# Recognition of a Streptomyces SRPBCC domain-containing protein by a minibinder

The target is an SRPBCC domain-containing protein from Streptomyces.

Target sequence: MAREFEVRRDQDLPATPEQVWDAVATGAGNLGWLYPMEVEPRVGGKATRGDSTVVAWEPPHHFAVRATQDGGFSNTLTYRIESADGGASHLRMGIHWVHTGVVDDTWNWETKTDAAEKHVDFYQHSLAGYLSHFAGRPAVYVKAGRDECTDDPADFAALRR

Starting binder: MIEVTLEELLELVDEAEENAEKARVEEKGNMRFVELIFKDGSAILARYLGSPGFRKFFIEVFLFKPQ

Here is the predicted structure of the unmutated complex.
């Protein structure tokens, strides 16, 4: 039957709702903390986060994109932004996975959902850093990696060096 | 398309750290975050993620020009 997974995180950010919006809902903003993404600024617009579609566009408060894949998988990323005291914001960020196809590898599902939670924490930290120090500055993005990792902290340090 | 090896990017950030005016490093589990500020106002944000669930290790670097 269908499987669902959802991660939600709250975060107080030292930035106005408009600054948070620019960081999460524009390509220039995403390039400073997330990874390259382009977004057409309207419901039904295209976004390059996987082959996705904008399903909410209410500046500066509500942005969401949804990607779907053959086999009944969908992944929705949602941002909700509220004003807070002193020109700050409260951000609610979430991902929601739905898989309606047959999932015969439950270990793979559990492993992937655990990894997704860690990635959300990783990106949440990056967003806070960007908005604290570099909001609005253009960036050049470079990535490199390998198809290998372990849970052992000593191995992580070794792979890093 | 410009290709950078993992070793080259790791080395780039290590060398940049030695030359930074200010450096902030945070490490938490399989995550590491490096923020480097240079005299000319340029900056580098680097982040490292080990993701056993996706069988990946990667480094991502954001290069900010002087203002």
């Amino acid at each position: 039957m269908a499987r669902e997974f959802e991660v939600r995180r709250d975060q107080d950010l030292p930035a106005t709702p408009e600054q948070v919006w620019d960081a999460v809902a524009t390509g220039a903003g995403n390039l400073g903390w997330l990874y390259p993404m382009e977004v057409e600024p309207r419901v039904g617009g295209k976004a390059t986060r996987g082959d996705s579609t904008v399903v909410a566009w209410e500046p500066p408060h509500h942005f969401a994109v949804r990607a779907t894949q053959d086999g009944g998988f969908s992944n929705t990323l949602t941002y909700r932004i509220e004003s807070a005291d002193g020109g700050a914001s409260h951000l609610r960020m979430g991902i929601h996975w739905v898989h309606t196809g047959v999932v015969d590898d439950t270990w793979n599902w559990e492993t992937k959902t655990d990894a997704a939670e860690k990635h959300v924490d990783f990106y949440q930290h990056s967003l806070a850093g960007y908005l604290s120090h570099f909001a609005g500055r253009p960036a050049v993005y470079v990535k490199a990696g390998r198809d290998e990792c372990t849970d052992d902290p000593a191995d992580f340090a070794a792979l890093r060096r | 398309m410009i290709e950078v090896t993992l070793e080259e990017l790791l080395e780039l950030v290590d060398e940049a750290e030695e030359n930074a005016e200010k450096a902030r490093v945070e490490e938490k589990g399989n995550m590491r975050f490096v923020e480097l500020i240079f005299k000319d106002g340029s900056a580098i944000l680097a982040r490292y993620l080990g993701s056993p669930g996706f069988r990946k290790f990667f480094i991502e670097v954001f290069l900010f020009k002087p203002q």

All structures here are computed, and every statement about binding is a prediction drawn from a modelled interface, not a measurement.

## The binder's helix, loops and edge strand

Trial 1 applies p.Glu11Asp/p.Ile59Ala to the starting binder, the initial reference, and scores far below it. Helix residue Asp11 gains a salt bridge to target Arg161. On the edge strand, Ala59 keeps the backbone hydrogen bond to target Ala144 but loses isoleucine's packing against it. That nonpolar contact may be worth more than the new ion pair.

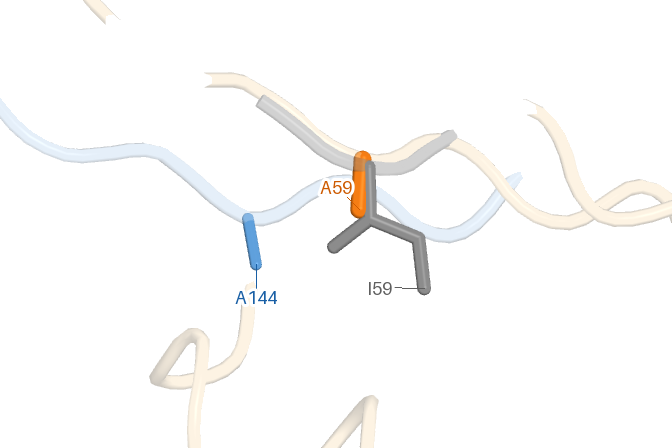
The p.Ile59Ala swap beside target Ala144, with the old side chain gray, the new one orange and the target blue. In every panel, a dashed line is a polar contact in that particular model; the text follows the consensus of the predictions, so the two can differ.

In trial 2, p.Leu6Lys/p.Ser51His is predicted to weaken binding greatly. Helix residue Leu6 rests against target Ala144, Gly145 and Arg146, whereas lysine pairs with target Asp155. In the loop, His51 only grazes target His119, which serine contacts. Again, charge seems a poor substitute for close packing, though either swap could be responsible.

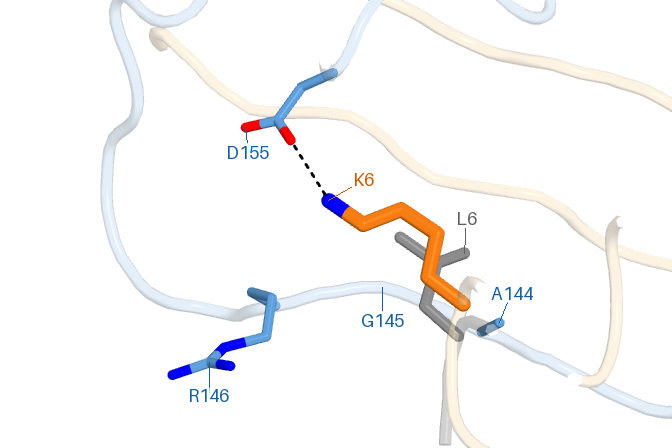
The p.Leu6Lys swap with target Ala144, Gly145, Arg146 and Asp155.

Trial 3, p.Leu10Pro/p.Lys56Arg, underperforms badly in silico. Binder position 10 moves its contact from target Arg160 to Arg161, and loop residue Arg56 fails to keep lysine's salt bridge to target Asp147. Proline lacks a backbone amide hydrogen, so it may also distort the helix.

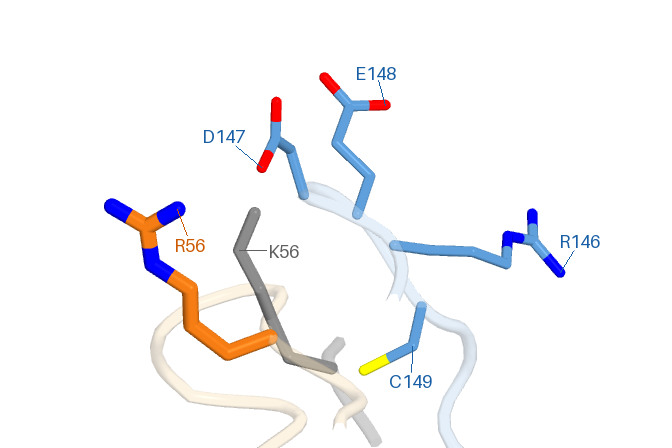
The p.Lys56Arg swap near target Arg146, Asp147 and Cys149.

Trial 4 combines p.Leu6Val/p.Arg32Met/p.Pro52Asn/p.Phe62Tyr and scores below the reference. Val6 retains leucine's partners, and Met32 removes a positive charge near target Arg160. Loop residue Asn52, however, gives up proline's contact with target Thr150 and Asp151. On the edge strand, Tyr62 adds hydrogen bonds to the target backbone at Trp33 and Leu34 but leaves Ala139. The new bonds apparently do not repay the combined losses.

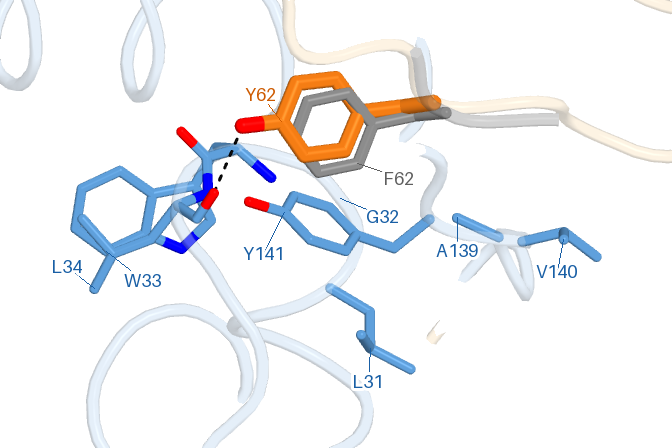
The p.Phe62Tyr swap among target Leu31 to Leu34, Ala139 and Tyr141.

## The sheet face and its margins

With p.Glu8Gln/p.Arg24Lys/p.Arg47Pro/p.Leu63Ile, trial 5 is predicted to impair binding severely. From the binder's sheet, Arg47 hydrogen-bonds to target Ser126 and the backbone of Trp33 and Leu34, and lies against Phe122 and Tyr123. Proline keeps only the Phe122 contact and suits a strand poorly, making it a likely culprit. Lys24 also loses a hydrogen bond to target His133, while Ile63 preserves backbone pairing with target Val140 and Gln8 stays off the interface.

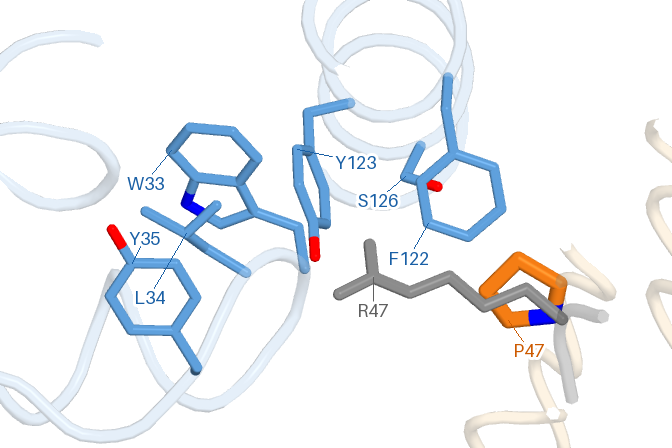
The p.Arg47Pro swap with target Trp33, Leu34, Phe122, Tyr123 and Ser126.

Trial 6, p.Leu10Glu/p.Met31Leu/p.Gly41Arg/p.Phe64Tyr, scores far below the reference. Leu31 and Arg41 keep their predecessors' contacts. Glu10 hydrogen-bonds to the backbone of target Arg160, where leucine had packed, and Tyr64 bonds to that of target Gly32. Some packing disappears elsewhere, including binder Tyr48 against target Arg160, but the contacts do not readily explain so large a drop.

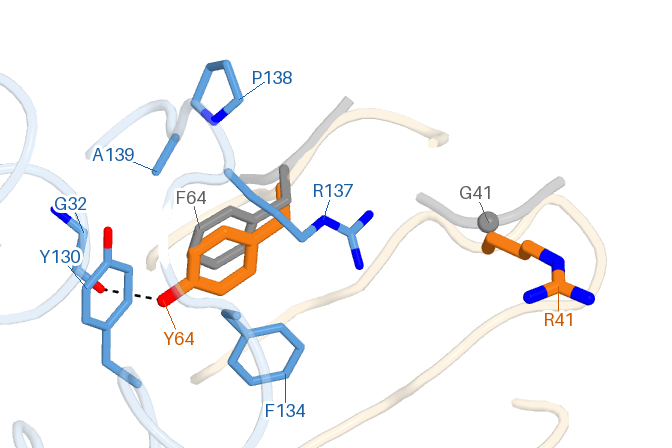
The p.Gly41Arg/p.Phe64Tyr swaps near target Gly32, Tyr130, Phe134 and Arg137.

In trial 7, p.Leu10Trp/p.Glu27Gln/p.Asn30Leu/p.Arg32Gln underperforms in silico. Trp10 extends to target Leu159, Leu30 reaches target Pro153, and Gln32 hydrogen-bonds to target Arg160. Against this, Gln27 forfeits the salt bridge to Arg160, and binder Leu6, Leu45 and Pro52 shed contacts. Added bulk at this margin may come at the expense of fit elsewhere.

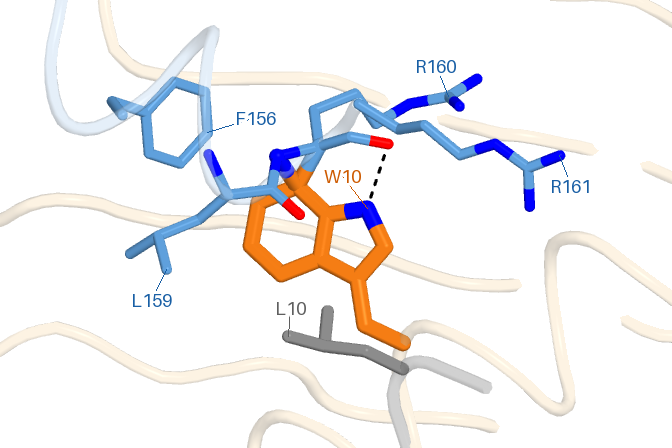
The p.Leu10Trp swap beside target Phe156, Leu159, Arg160 and Arg161.

Trial 8 makes p.Phe64Tyr alone and is predicted to strengthen binding, so it becomes the reference. The ring, at the end of the edge strand, stays among target Tyr130, Phe134, Arg137 and Ala139 and gains a hydrogen bond to the backbone of target Gly32. The hydroxyl plausibly satisfies a polar group without sacrificing aromatic packing. This points to the accompanying swaps as the trouble in trial 6.

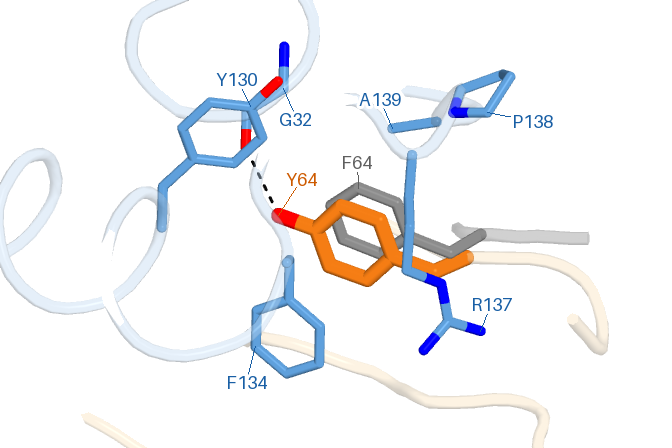
The p.Phe64Tyr swap among target Gly32, Tyr130, Phe134, Arg137 and Ala139.

Trial 9, p.Leu9Gln/p.Met31Pro, scores about level with the new reference and is not retained. Helix residue Gln9 still meets target Ala144 and trades leucine's other packing for a hydrogen bond to the backbone of target Val142. Pro31, like methionine, contacts target Phe122. Its place at the start of a strand may explain the tolerance.

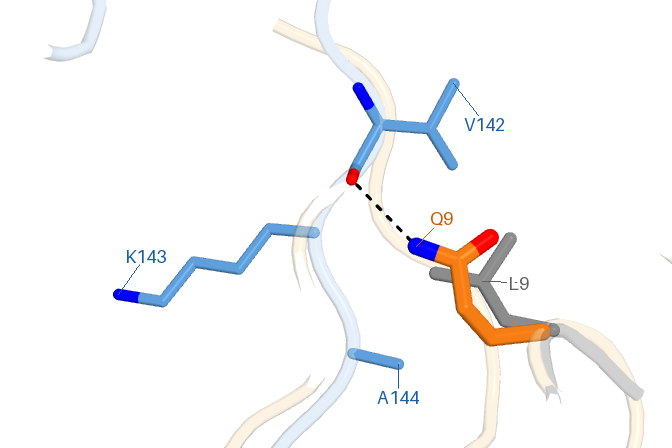
The p.Leu9Gln swap against target Val142, Lys143 and Ala144.

Trial 10 introduces p.Gly41Asp/p.Arg47His/p.Phe57Gln/p.Pro66Tyr and is predicted to weaken binding sharply. His47 still bonds to target Ser126 but no longer reaches the backbone of Trp33 and Leu34. Loop residue Gln57 keeps its backbone bond to target Arg146 while losing the aromatic contact with Phe156. Binder positions 41 and 66 interact much as before, so suspicion falls on the shorter side chain at 47 and the missing ring at 57.

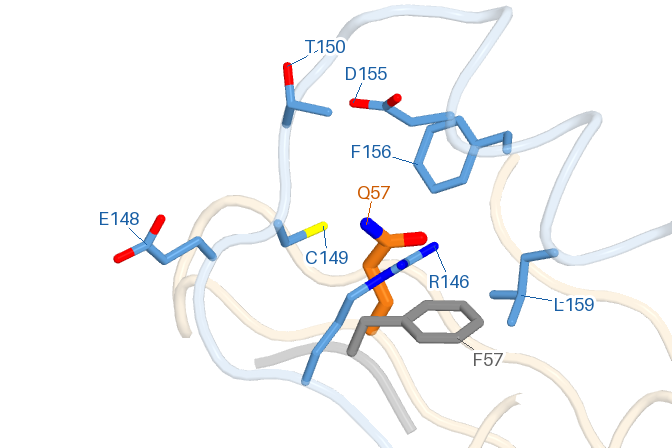
The p.Phe57Gln swap with target Arg146, Cys149, Phe156 and Leu159.

In trial 11, p.Tyr48Arg/p.Glu60Asp outperforms the reference in silico, and both swaps are carried forward. Arg48 exchanges tyrosine's contacts with target Phe156 and Arg160 for packing against Leu159 and a hydrogen bond to its backbone. On the edge strand, Asp60 keeps glutamate's contacts with target Tyr141 and Lys143. The binder also shifts, bringing its Met1 against target Pro36, Tyr141 and Lys143. The gain may reflect this repositioning as much as either side chain.

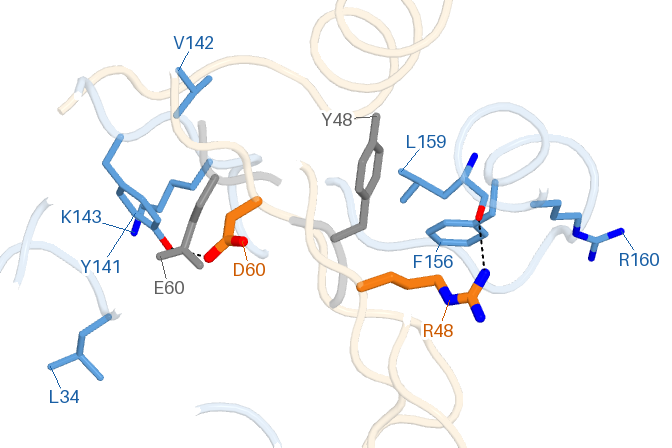
The p.Tyr48Arg/p.Glu60Asp swaps with target Tyr141, Lys143, Phe156, Leu159 and Arg160.

Trial 12, p.Glu27Met/p.Phe33Asn, scores far below this reference. Met27 picks up a contact with target Arg160, which glutamate no longer engages. On the sheet face, Phe33 spans target Phe122, His125 and Ser126, but asparagine reaches only His125. A small amide probably covers this partly aromatic helix surface poorly.

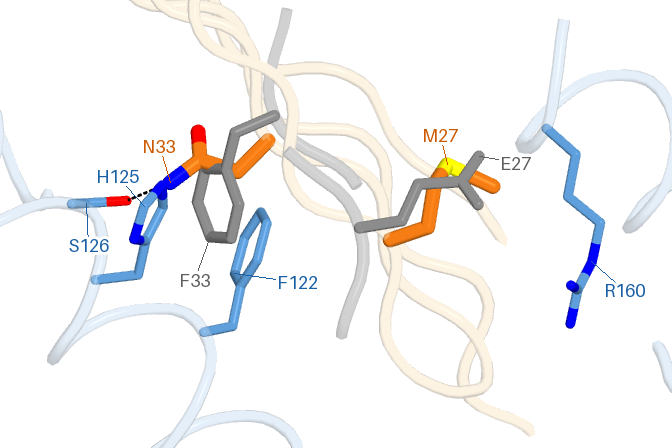
The p.Glu27Met/p.Phe33Asn swaps with target Phe122, His125, Ser126 and Arg160.

For trial 13, p.Ile2Val/p.Arg32Trp/p.Lys56Phe/p.Tyr64Trp is predicted to impair binding greatly. Val2 keeps its backbone pairing but loses packing against target Val140 and Val142. Trp32 merely brushes target Arg160, whose backbone arginine had bonded, and Phe56 turns from target Cys149 and Asp151 toward Ala115, Lys118 and His119. Trp64 bonds to the backbone of target Arg137 instead of Gly32 and leaves Tyr130. With so much disturbed, no single cause stands out.

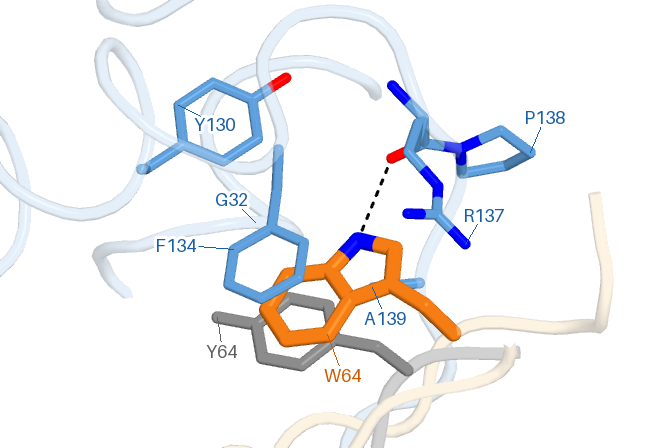
The p.Tyr64Trp swap among target Gly32, Tyr130, Phe134 and Arg137.

Trial 14, p.Asp14Asn/p.Val25Leu, leaves predicted binding essentially unchanged, and the reference stands. Helix position 14 loses a glancing contact with target Ala158, while strand position 25 gains an equally faint one with target Leu159. Both seem too peripheral for such conservative swaps to matter.

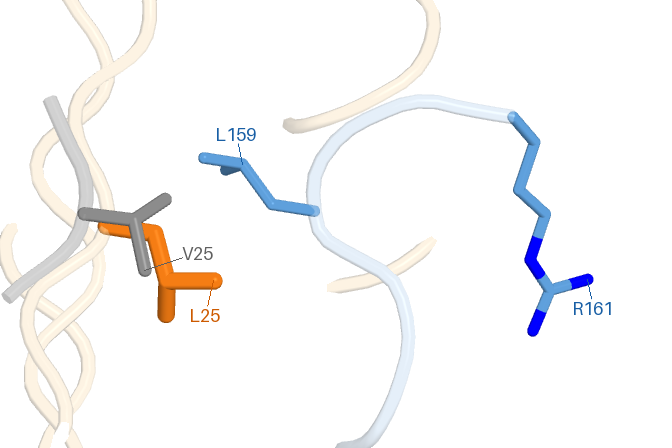
The p.Val25Leu swap near target Leu159 and Arg161.

## The paired strands and the target's long helix

Trial 15 makes p.Val4Glu/p.Pro52Asn and underperforms in silico. In the binder's first strand, Val4 lies against target Val142 and pairs with the backbone of Lys143 and Gly145. Glutamate holds none of these contacts, and binder Met1 also loses its packing, suggesting that a charge here loosens the strand. In the loop, Asn52 drops proline's contact with target Lys118.

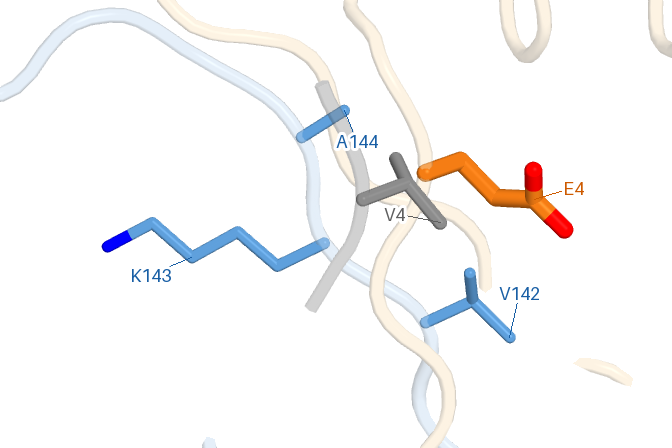
The p.Val4Glu swap beside target Val142, Lys143 and Ala144.

In trial 16, p.Phe33Arg scores far below the reference. Arginine only skims target Phe122, His125 and Ser126, where phenylalanine sits snugly, and a new salt bridge from binder Asp14 to target Arg161 does not compensate. Together with trial 12, this isolated swap suggests that the patch favors a nonpolar ring over polar side chains, short or long.

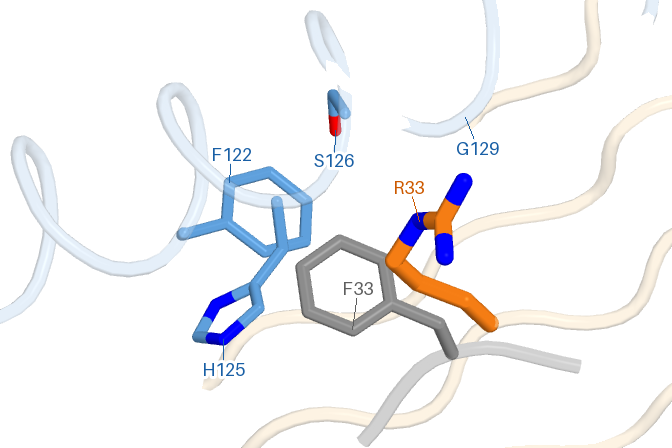
The p.Phe33Arg swap with target Phe122, His125, Ser126 and Gly129.

Trial 17, p.Val13Ile/p.Pro52Thr/p.Leu63Ile/p.Tyr64Phe, is predicted to improve binding and is adopted. Thr52 keeps the contact with target Lys118, adds Ala115 and His119, and hydrogen-bonds to the histidine. Nearby, binder Phe54 gains target Trp97 and Lys112. Ile13 makes no lasting contact, Ile63 maintains backbone pairing with target Val140, and Phe64 keeps the ring's packing without the bond to target Gly32. A better-seated loop may outweigh that lost bond, although no swap is isolated.

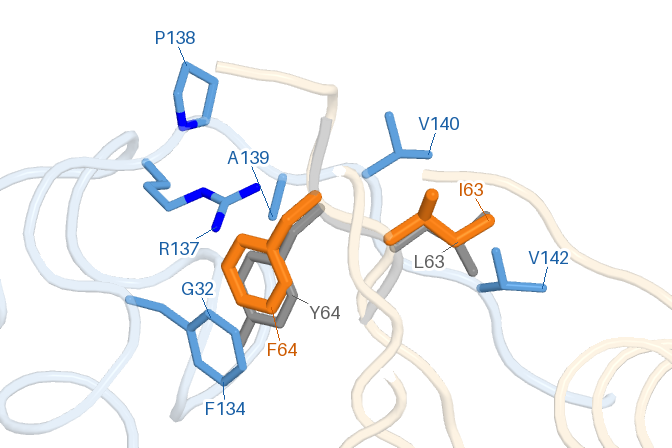
The p.Leu63Ile/p.Tyr64Phe swaps with target Gly32, Phe134, Arg137, Val140 and Val142.

## The interface as a whole

The design from trial 17 is the best overall, scoring far above the start with a confidently predicted interface. Its net changes are p.Val13Ile/p.Tyr48Arg/p.Pro52Thr/p.Glu60Asp/p.Leu63Ile.

Final binder: MIEVTLEELLELIDEAEENAEKARVEEKGNMRFVELIFKDGSAILARRLGSTGFRKFFIDVFIFKPQ

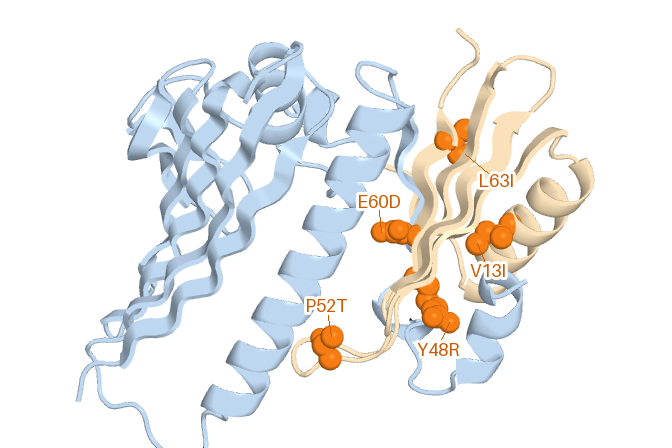
The final complex, with the target pale blue, the binder pale orange and side chains that differ from the start as orange spheres.

The predictions favor a binder that pairs backbones with the target segment from Val140 to Gly145, through binder positions 2, 4, 61 and 63. Nonpolar side chains such as Ile2, Val4, Leu6 and Ile59 appear to support this arrangement. Against the target's long helix, the favored binder residues are an aromatic Phe33 and a long hydrogen-bond donor, Arg47, which links target Ser126 to the backbone of Trp33 and Leu34.

Binder Phe57 and Phe62 supply further rings, and position 64 accommodates phenylalanine or tyrosine, with tyrosine ahead in the only direct comparison. Arg48 with Asp60, and a small hydroxyl-bearing Thr52, belong to favored combinations, though their individual worth is unresolved.

The predictions disfavor polar replacements at binder position 33 most clearly. On the evidence of combined swaps, they also argue against shortening Arg47, placing proline within the helix or mid-strand, enlarging position 64 to tryptophan, and trading fitted nonpolar contacts for charges.